Q: The target is a LuxR C-terminal-related transcriptional regulator from Salmonella enterica.

Target sequence: MVKKTDEYKMLSFECLHFEFNTDCGLSESELCVVQLLLKGYTQKQIAAMRLRSVKTISAQKINAFIKLGVRSDITLLSVLLLKNMVKISVCP

Starting minibinder: PPSILYRIAKHVYEALEEIKKSKSSEETKRSAVEAGIAIAKALKKRGEDKELAEKLLKAAEEILEQL

Modelled complex:
Amino acid sequence: MVKKTDEYKMLSFECLHFEFNTDCGLSESELCVVQLLLKGYTQKQIAAMRLRSVKTISAQKINAFIKLGVRSDITLLSVLLLKNMVKISVCP
Amino acid sequence: PPSILYRIAKHVYEALEEIKKSKSSEETKRSAVEAGIAIAKALKKRGEDKELAEKLLKAAEEILEQL
């Protein structure tokens, strides 16, 4: 049971650890798209990385943004912080 | 182009300045402060933009003074 739950709610890169607390019902796929957007990837890059159409990635992003209350890529991280939906720490 | 760390640091700094002006909960403010300190440490460790790291620490300190 350990590590079977909520591992997809964690992201580590650039010596930072992100823990996402999104009670709004984001799917695993939607959160993955959000995490890749935070890393600076474009929707085209995300589509190639996930082996999905750009149309699919766009829909997943739109659904995620609605659930998060986010209006743009530029404000994504700021909104997550303001709503206490992400915690950022230094990697252990 | 700026590093991913630098871009994240800029967004966090902007969020801290916004949170400093807001009526956010103590929990939200403490979480934001932790984020700012973590990113400032990461910038310093990588030798990136020392000025942005100091801005993050100053913003975090100012939020802590509200608590």

A: Every structure and binding outcome here is computed rather than measured.

Q: Estimate whether the binder mutation I4F improves, impairs, or maintains binding.

A: It is predicted to improve binding greatly. In the binder's first helix, Ile4 rests against target Phe13 and Lys39, whereas Phe4 reaches target Phe13, Glu14, Leu16 and Phe18. The ring probably fills this largely hydrophobic patch better, outweighing some packing lost elsewhere. This variant becomes the template, the design that further steps build on.

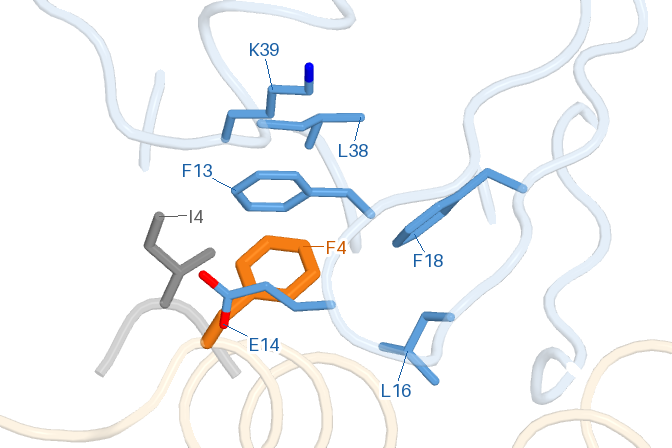
I4F beside target Phe13, Glu14, Leu16 and Phe18, with the old side chain gray, the new one orange and target residues blue. Only one of the repeated predictions is pictured each time, with dashes for its possible hydrogen bonds; a bond that most other predictions lack is treated as absent in the text.

Q: Tell me whether the A35F variant gains or loses affinity.

A: It loses a great deal of predicted affinity. Ala35, in the binder's second helix, only grazes target Ile88, and with phenylalanine there the binder cannot be placed reliably. There may be no room for a ring.

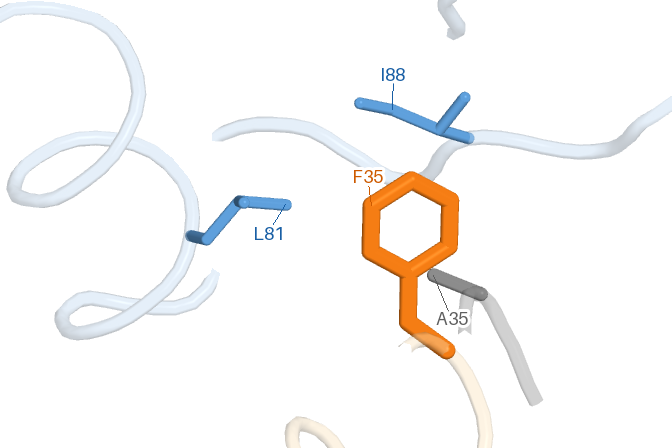
A35F near target Leu81 and Ile88.

Q: With R7K, is binding tightened or loosened?

A: Loosened, by the look of the prediction. The binder's first-helix Arg7 brushes target Leu38, Lys39 and Gly40. Lysine brushes only Gly40, and binder Phe4 loses its packing against target Leu16. Arginine's broad, hydrogen-bonding tip may suit this stretch better.

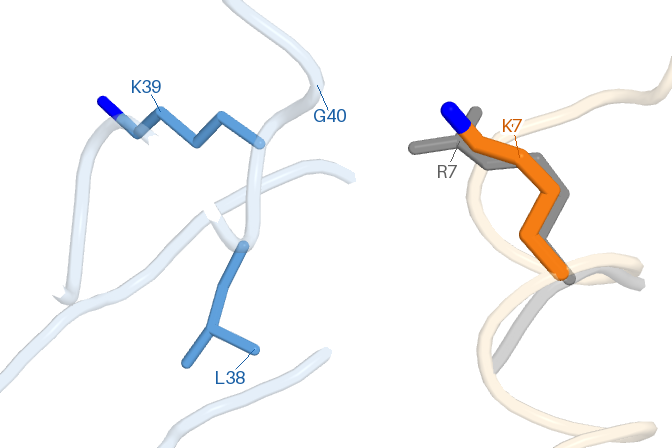
R7K beside target Leu38, Lys39 and Gly40.

Q: In what direction, if any, would A38K move binding?

A: Downward, as modelled. Ala38 in the binder's second helix skims target Val90, while lysine packs against target Ser89. That added contact does not explain the decline.

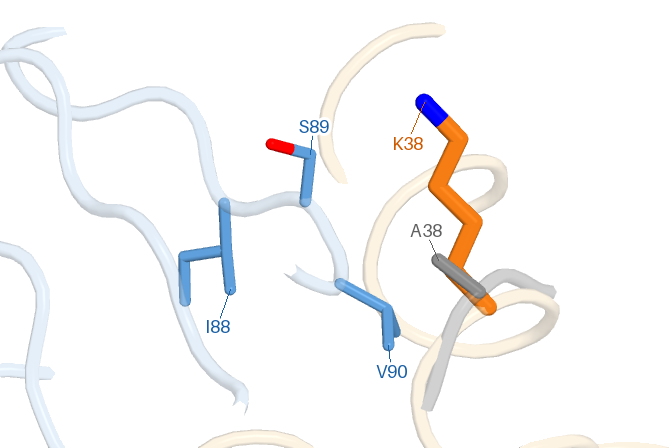
A38K alongside target Ile88, Ser89 and Val90.

Q: Does the I8M+A35F variant enhance binding?

A: No, it sharply reduces predicted binding, and no reliable complex emerges. In the template, first-helix Ile8 sits against target Leu16, Phe18 and Leu77, and binder Ala35 lies near target Ile88. A35F causes the same trouble alone, so the effect of methionine is unknown.

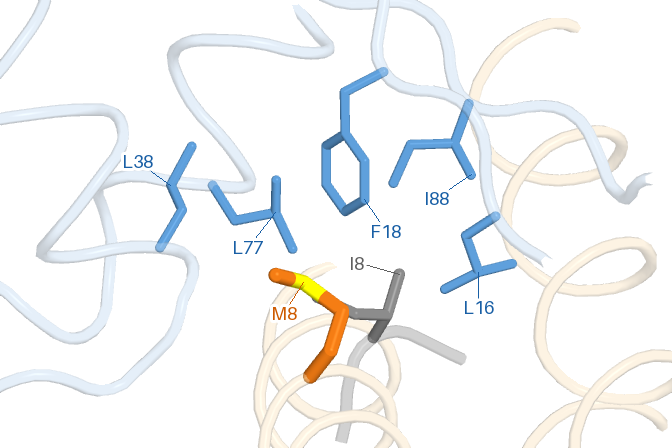
I8M among target Leu16, Phe18 and Leu77.

Q: Rate F4Y+I39M as a modification to the binder.

A: Very harmful, the prediction suggests. Binder Tyr4 hydrogen-bonds to the backbone of target Leu38 and meets Lys39, but gives up target Leu16 and Phe18. In the binder's second helix, Met39 packs against target Leu16, which isoleucine only grazes. The hydroxyl may draw the ring away from its hydrophobic patch, though neither mutation is isolated.

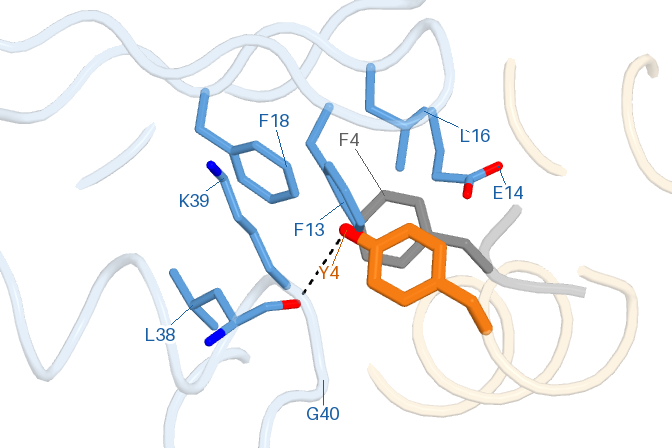
F4Y among target Phe13, Leu16, Phe18 and Leu38.

Q: Estimate how A35G+A38N+A42L+R46N affects binding.

A: It is expected to impair binding. These second-helix positions make only glancing contact with target Cys15, Ile88 and Val90. No replacement packs firmly, and binder Asn46 has no steady partner. Glycine and asparagine may also weaken the helix, but the blame cannot be divided.

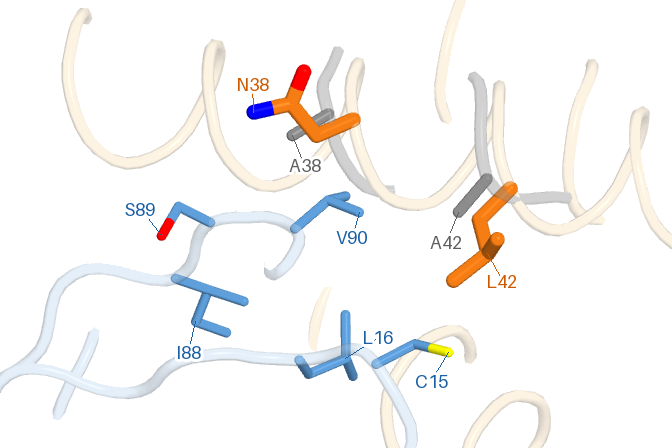
A38N+A42L near target Cys15, Leu16, Ser89 and Val90.

Q: Tell me whether E14R+S24D gains or loses affinity.

A: It loses predicted affinity. The binder's first-helix Glu14 skims target Ser78, and arginine adds only faint contact with target Ile74 and Thr75. Binder loop position 24 stays at the fringe of target Leu82. Binder His11 actually gains contact with target Ile74, so the loss is unexplained.

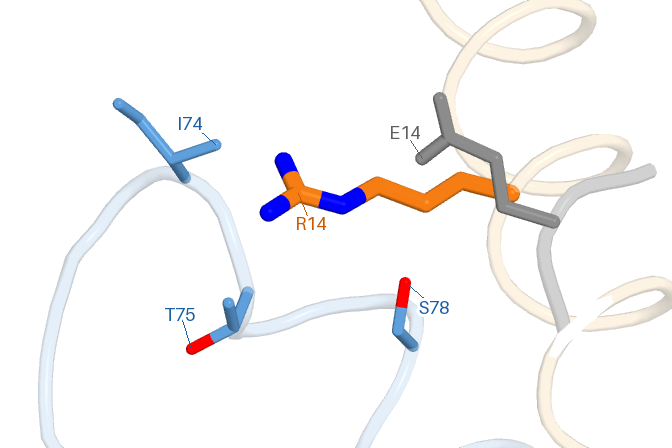
E14R near target Ile74, Thr75 and Ser78.

Q: With R7M, is binding tightened or loosened?

A: Loosened, as computed. Binder Met7 brushes target Leu38, Lys39 and Gly40 just as arginine does, so the contacts offer no reason. Since lysine also falls short, neither length nor positive charge alone seems to replace arginine.

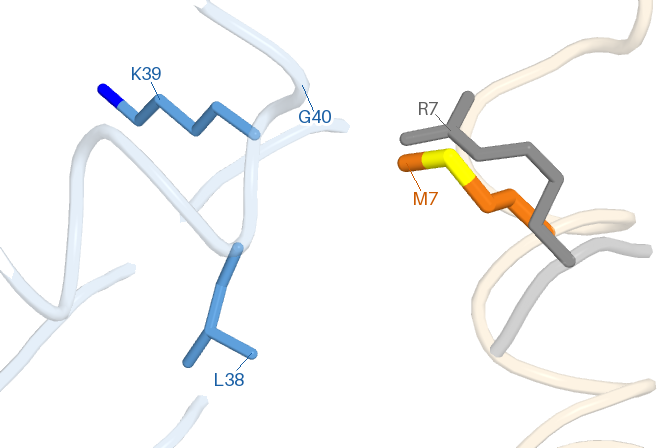
R7M beside target Leu38, Lys39 and Gly40.

Q: In what direction, if any, would L5Y+I19M move binding?

A: Steeply downward, in the prediction. In the binder's first helix, Leu5 lies against target Cys15 and Leu16. Tyrosine keeps Leu16 but trades Cys15 for target Glu14, hydrogen-bonding to its backbone. Binder Met19 meets target Leu82 as isoleucine does. The cause is unclear, but extra hydrogen bonds evidently guarantee no gain.

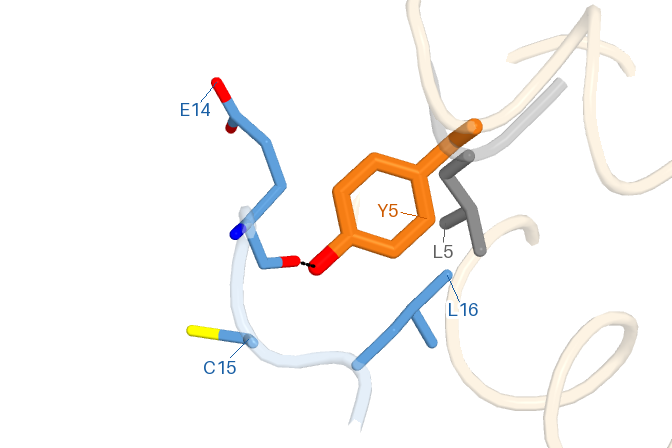
L5Y beside target Glu14, Cys15 and Leu16.

Q: Does E18Y+S31D enhance binding?

A: No, modelled binding is much reduced. The binder's first-helix Glu18 leans on target Leu82, whereas tyrosine finds no lasting contact. Its second-helix Ser31 hydrogen-bonds to target Lys87, a bond aspartate loses despite its complementary charge. Either loss could matter.

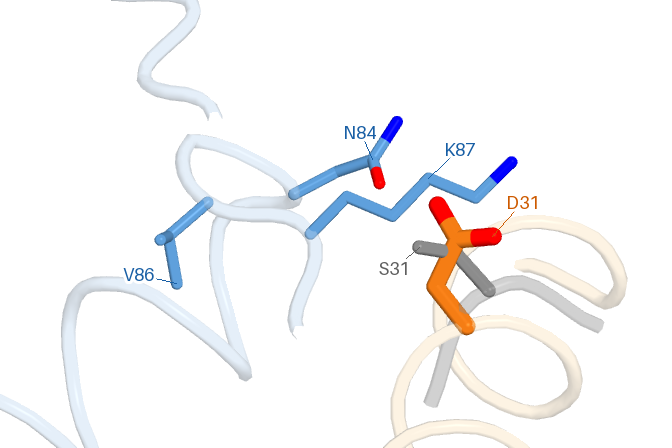
S31D near target Asn84, Val86 and Lys87.

Q: Rate V12F+E27K as a modification.

A: Very harmful to predicted binding. The binder's first-helix Phe12 packs against target Leu81 as valine does, while second-helix Lys27 loses glutamate's light touch on target Asn84. Binder Phe4 and Ile8 both stop packing against target Leu16, so the bulkier ring may be shifting the helix, although the charge reversal could contribute.

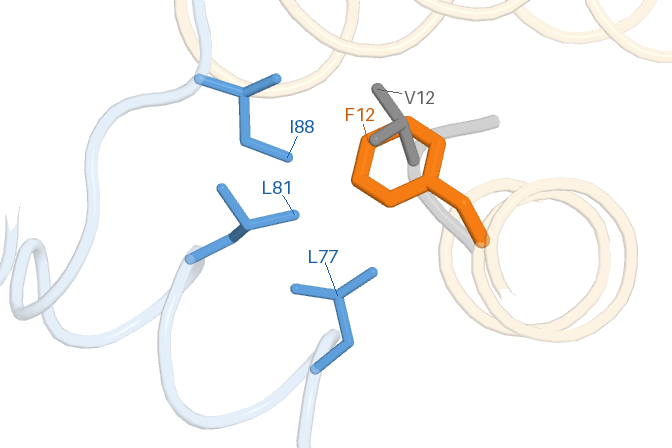
V12F among target Leu77, Leu81 and Ile88.

Q: Estimate whether L5E+R7I+E18M+T28I improves, impairs, or maintains binding.

A: It is predicted to impair binding severely, with no dependable bound arrangement. The template's Leu5 packs against target Cys15 and Leu16, its Glu18 against target Leu82, and its second-helix Thr28 against target Asn84. Putting a charge in leucine's hydrophobic spot is one plausible cause, and losing binder Arg7 is another.

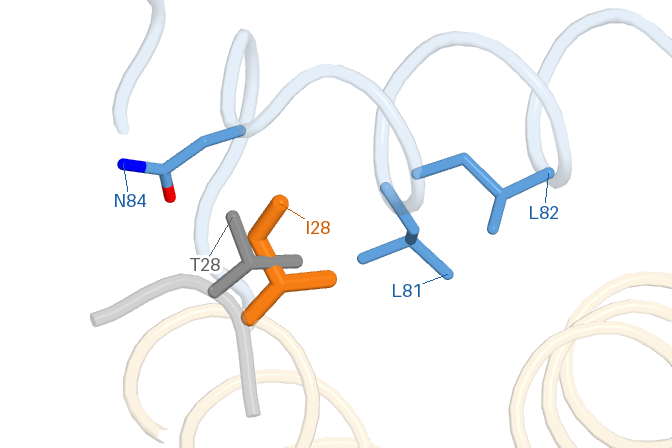
T28I near target Leu81, Leu82 and Asn84.

Q: Tell me whether H11Q+S24Y gains or loses affinity.

A: It gains predicted affinity. The binder's first-helix His11 rests on target Leu77. Glutamine keeps that contact and adds hydrogen bonds to the backbone of target Leu76, Leu77 and Ser78. In the binder's loop, Tyr24 packs against target Leu82, which serine hardly reaches. A flexible amide seems suited to the backbone groups and a ring to the leucine, but their shares are unknown. Both mutations join I4F in the template.

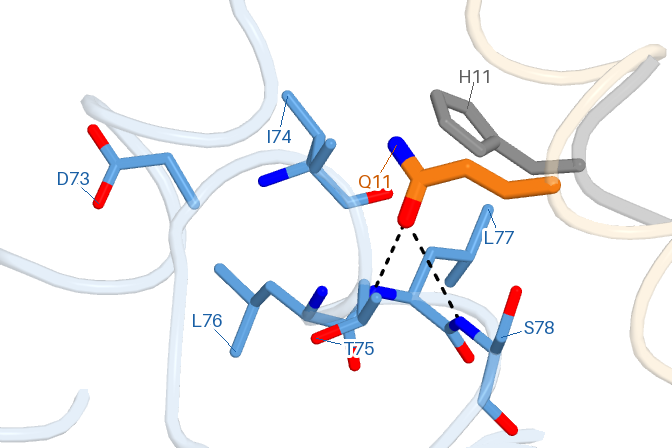
H11Q beside target Leu76, Leu77 and Ser78.

Q: With L5K+A15F, is binding tightened or loosened?

A: Greatly loosened, as modelled. Binder Lys5 exchanges leucine's packing against target Leu16 for a salt bridge with target Glu14. The binder's first-helix Ala15 nestles among target Ser78, Leu81 and Leu82. Phenylalanine loses Ser78, and binder Gln11 loses its hydrogen bonds to target Leu77 and Ser78. The ring may wedge the helices apart, though the lost leucine could matter too.

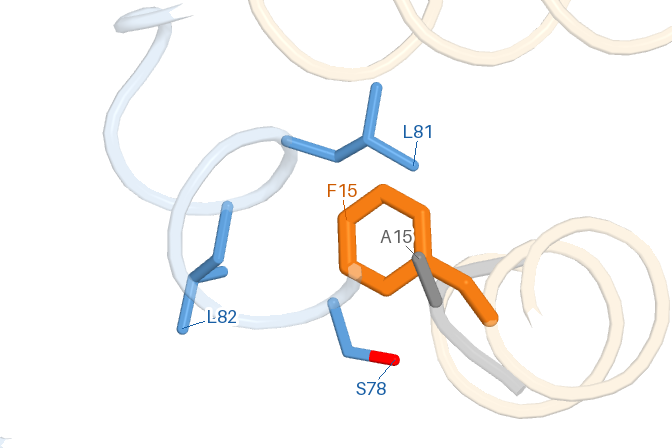
A15F against target Ser78, Leu81 and Leu82.

Q: In what direction, if any, would F4Y+R7F+E27K+A35N move binding?

A: Far downward, by the prediction. Binder Tyr4 again bonds to the backbone of target Leu38, this time leaving target Phe13, Glu14 and Phe18. The template's hydrogen bonds from Arg7 to the backbone of target Lys39 and from Glu27 to target Asn84 disappear. Binder Asn35 gains bonds to the backbone of target Val86 and Ile88, apparently without compensating.

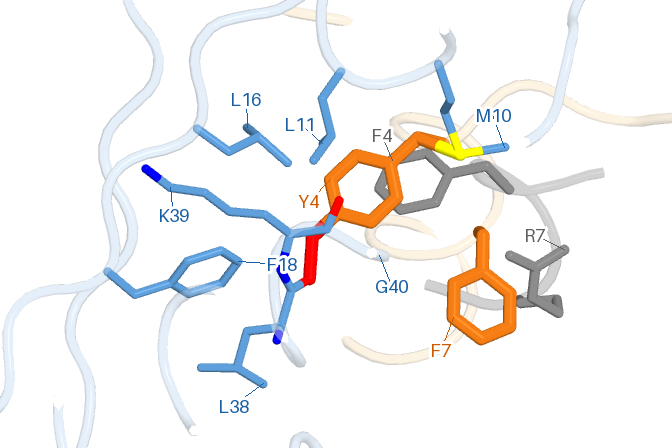
F4Y+R7F near target Phe18, Leu38, Lys39 and Gly40.

Q: Does L5I+T28V+I39V+A42V enhance binding?

A: Yes, it enhances predicted binding. Binder Ile5 and Val39 keep their predecessors' contact with target Leu16. Binder Val28 retains threonine's packing against target Leu82 and adds Asn84. In the binder's second helix, Val42 packs against target Cys15 and Leu16, where alanine only grazes Cys15. Compact hydrophobic side chains probably fit these edges more snugly, though no single mutation can take the credit. All four enter the template.

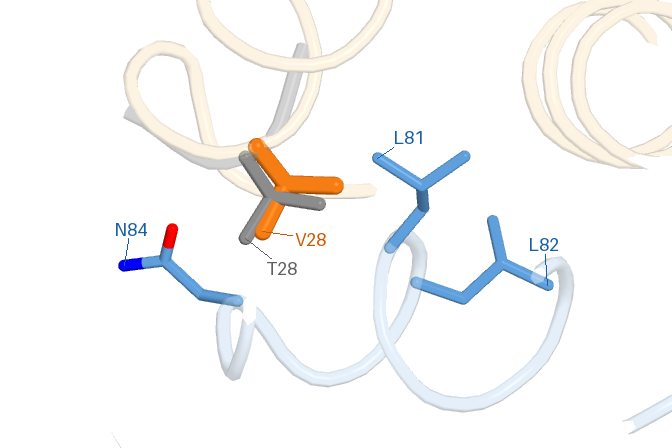
T28V beside target Leu81, Leu82 and Asn84.

Q: Which design is best overall?

A: The one carrying I4F+L5I+H11Q+S24Y+T28V+I39V+A42V. Its predicted binding is far better than the start's, and its interface is modelled with confidence.

Final sequence: PPSFIYRIAKQVYEALEEIKKSKYSEEVKRSAVEAGIAVAKVLKKRGEDKELAEKLLKAAEEILEQL

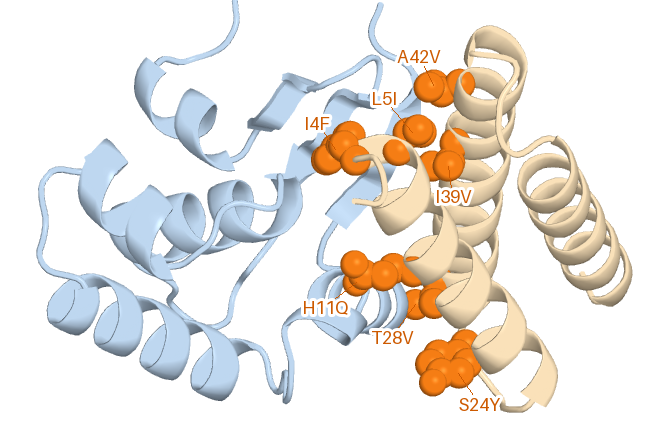
The whole final complex, with the target pale blue, the binder pale orange and side chains that differ from the start as orange spheres.

Q: What does this target want from a binder?

A: The predictions favor covering two hydrophobic areas. Around target Phe13, Leu16 and Phe18, phenylalanine at binder position 4 is the clearest single gain, supported by aliphatic side chains at 5, 8, 39 and 42. Along target Leu77, Leu81 and Leu82, the best design uses Val12, a small Ala15, Glu18, Ile19, Tyr24 and Val28. Its hydrogen bonds run from Arg7 and Gln11 to the target's backbone, and from Glu27 to target Asn84.

The predictions disfavor replacing binder Arg7 with lysine or methionine, Ala35 with phenylalanine, or Ala38 with lysine. With less certainty, because the mutations come in combinations, they also disfavor tyrosine at binder position 4, charges at 5, and rings at 12 or 15. Overall, they favor preserving close hydrophobic packing over trading it for a new hydrogen bond or salt bridge.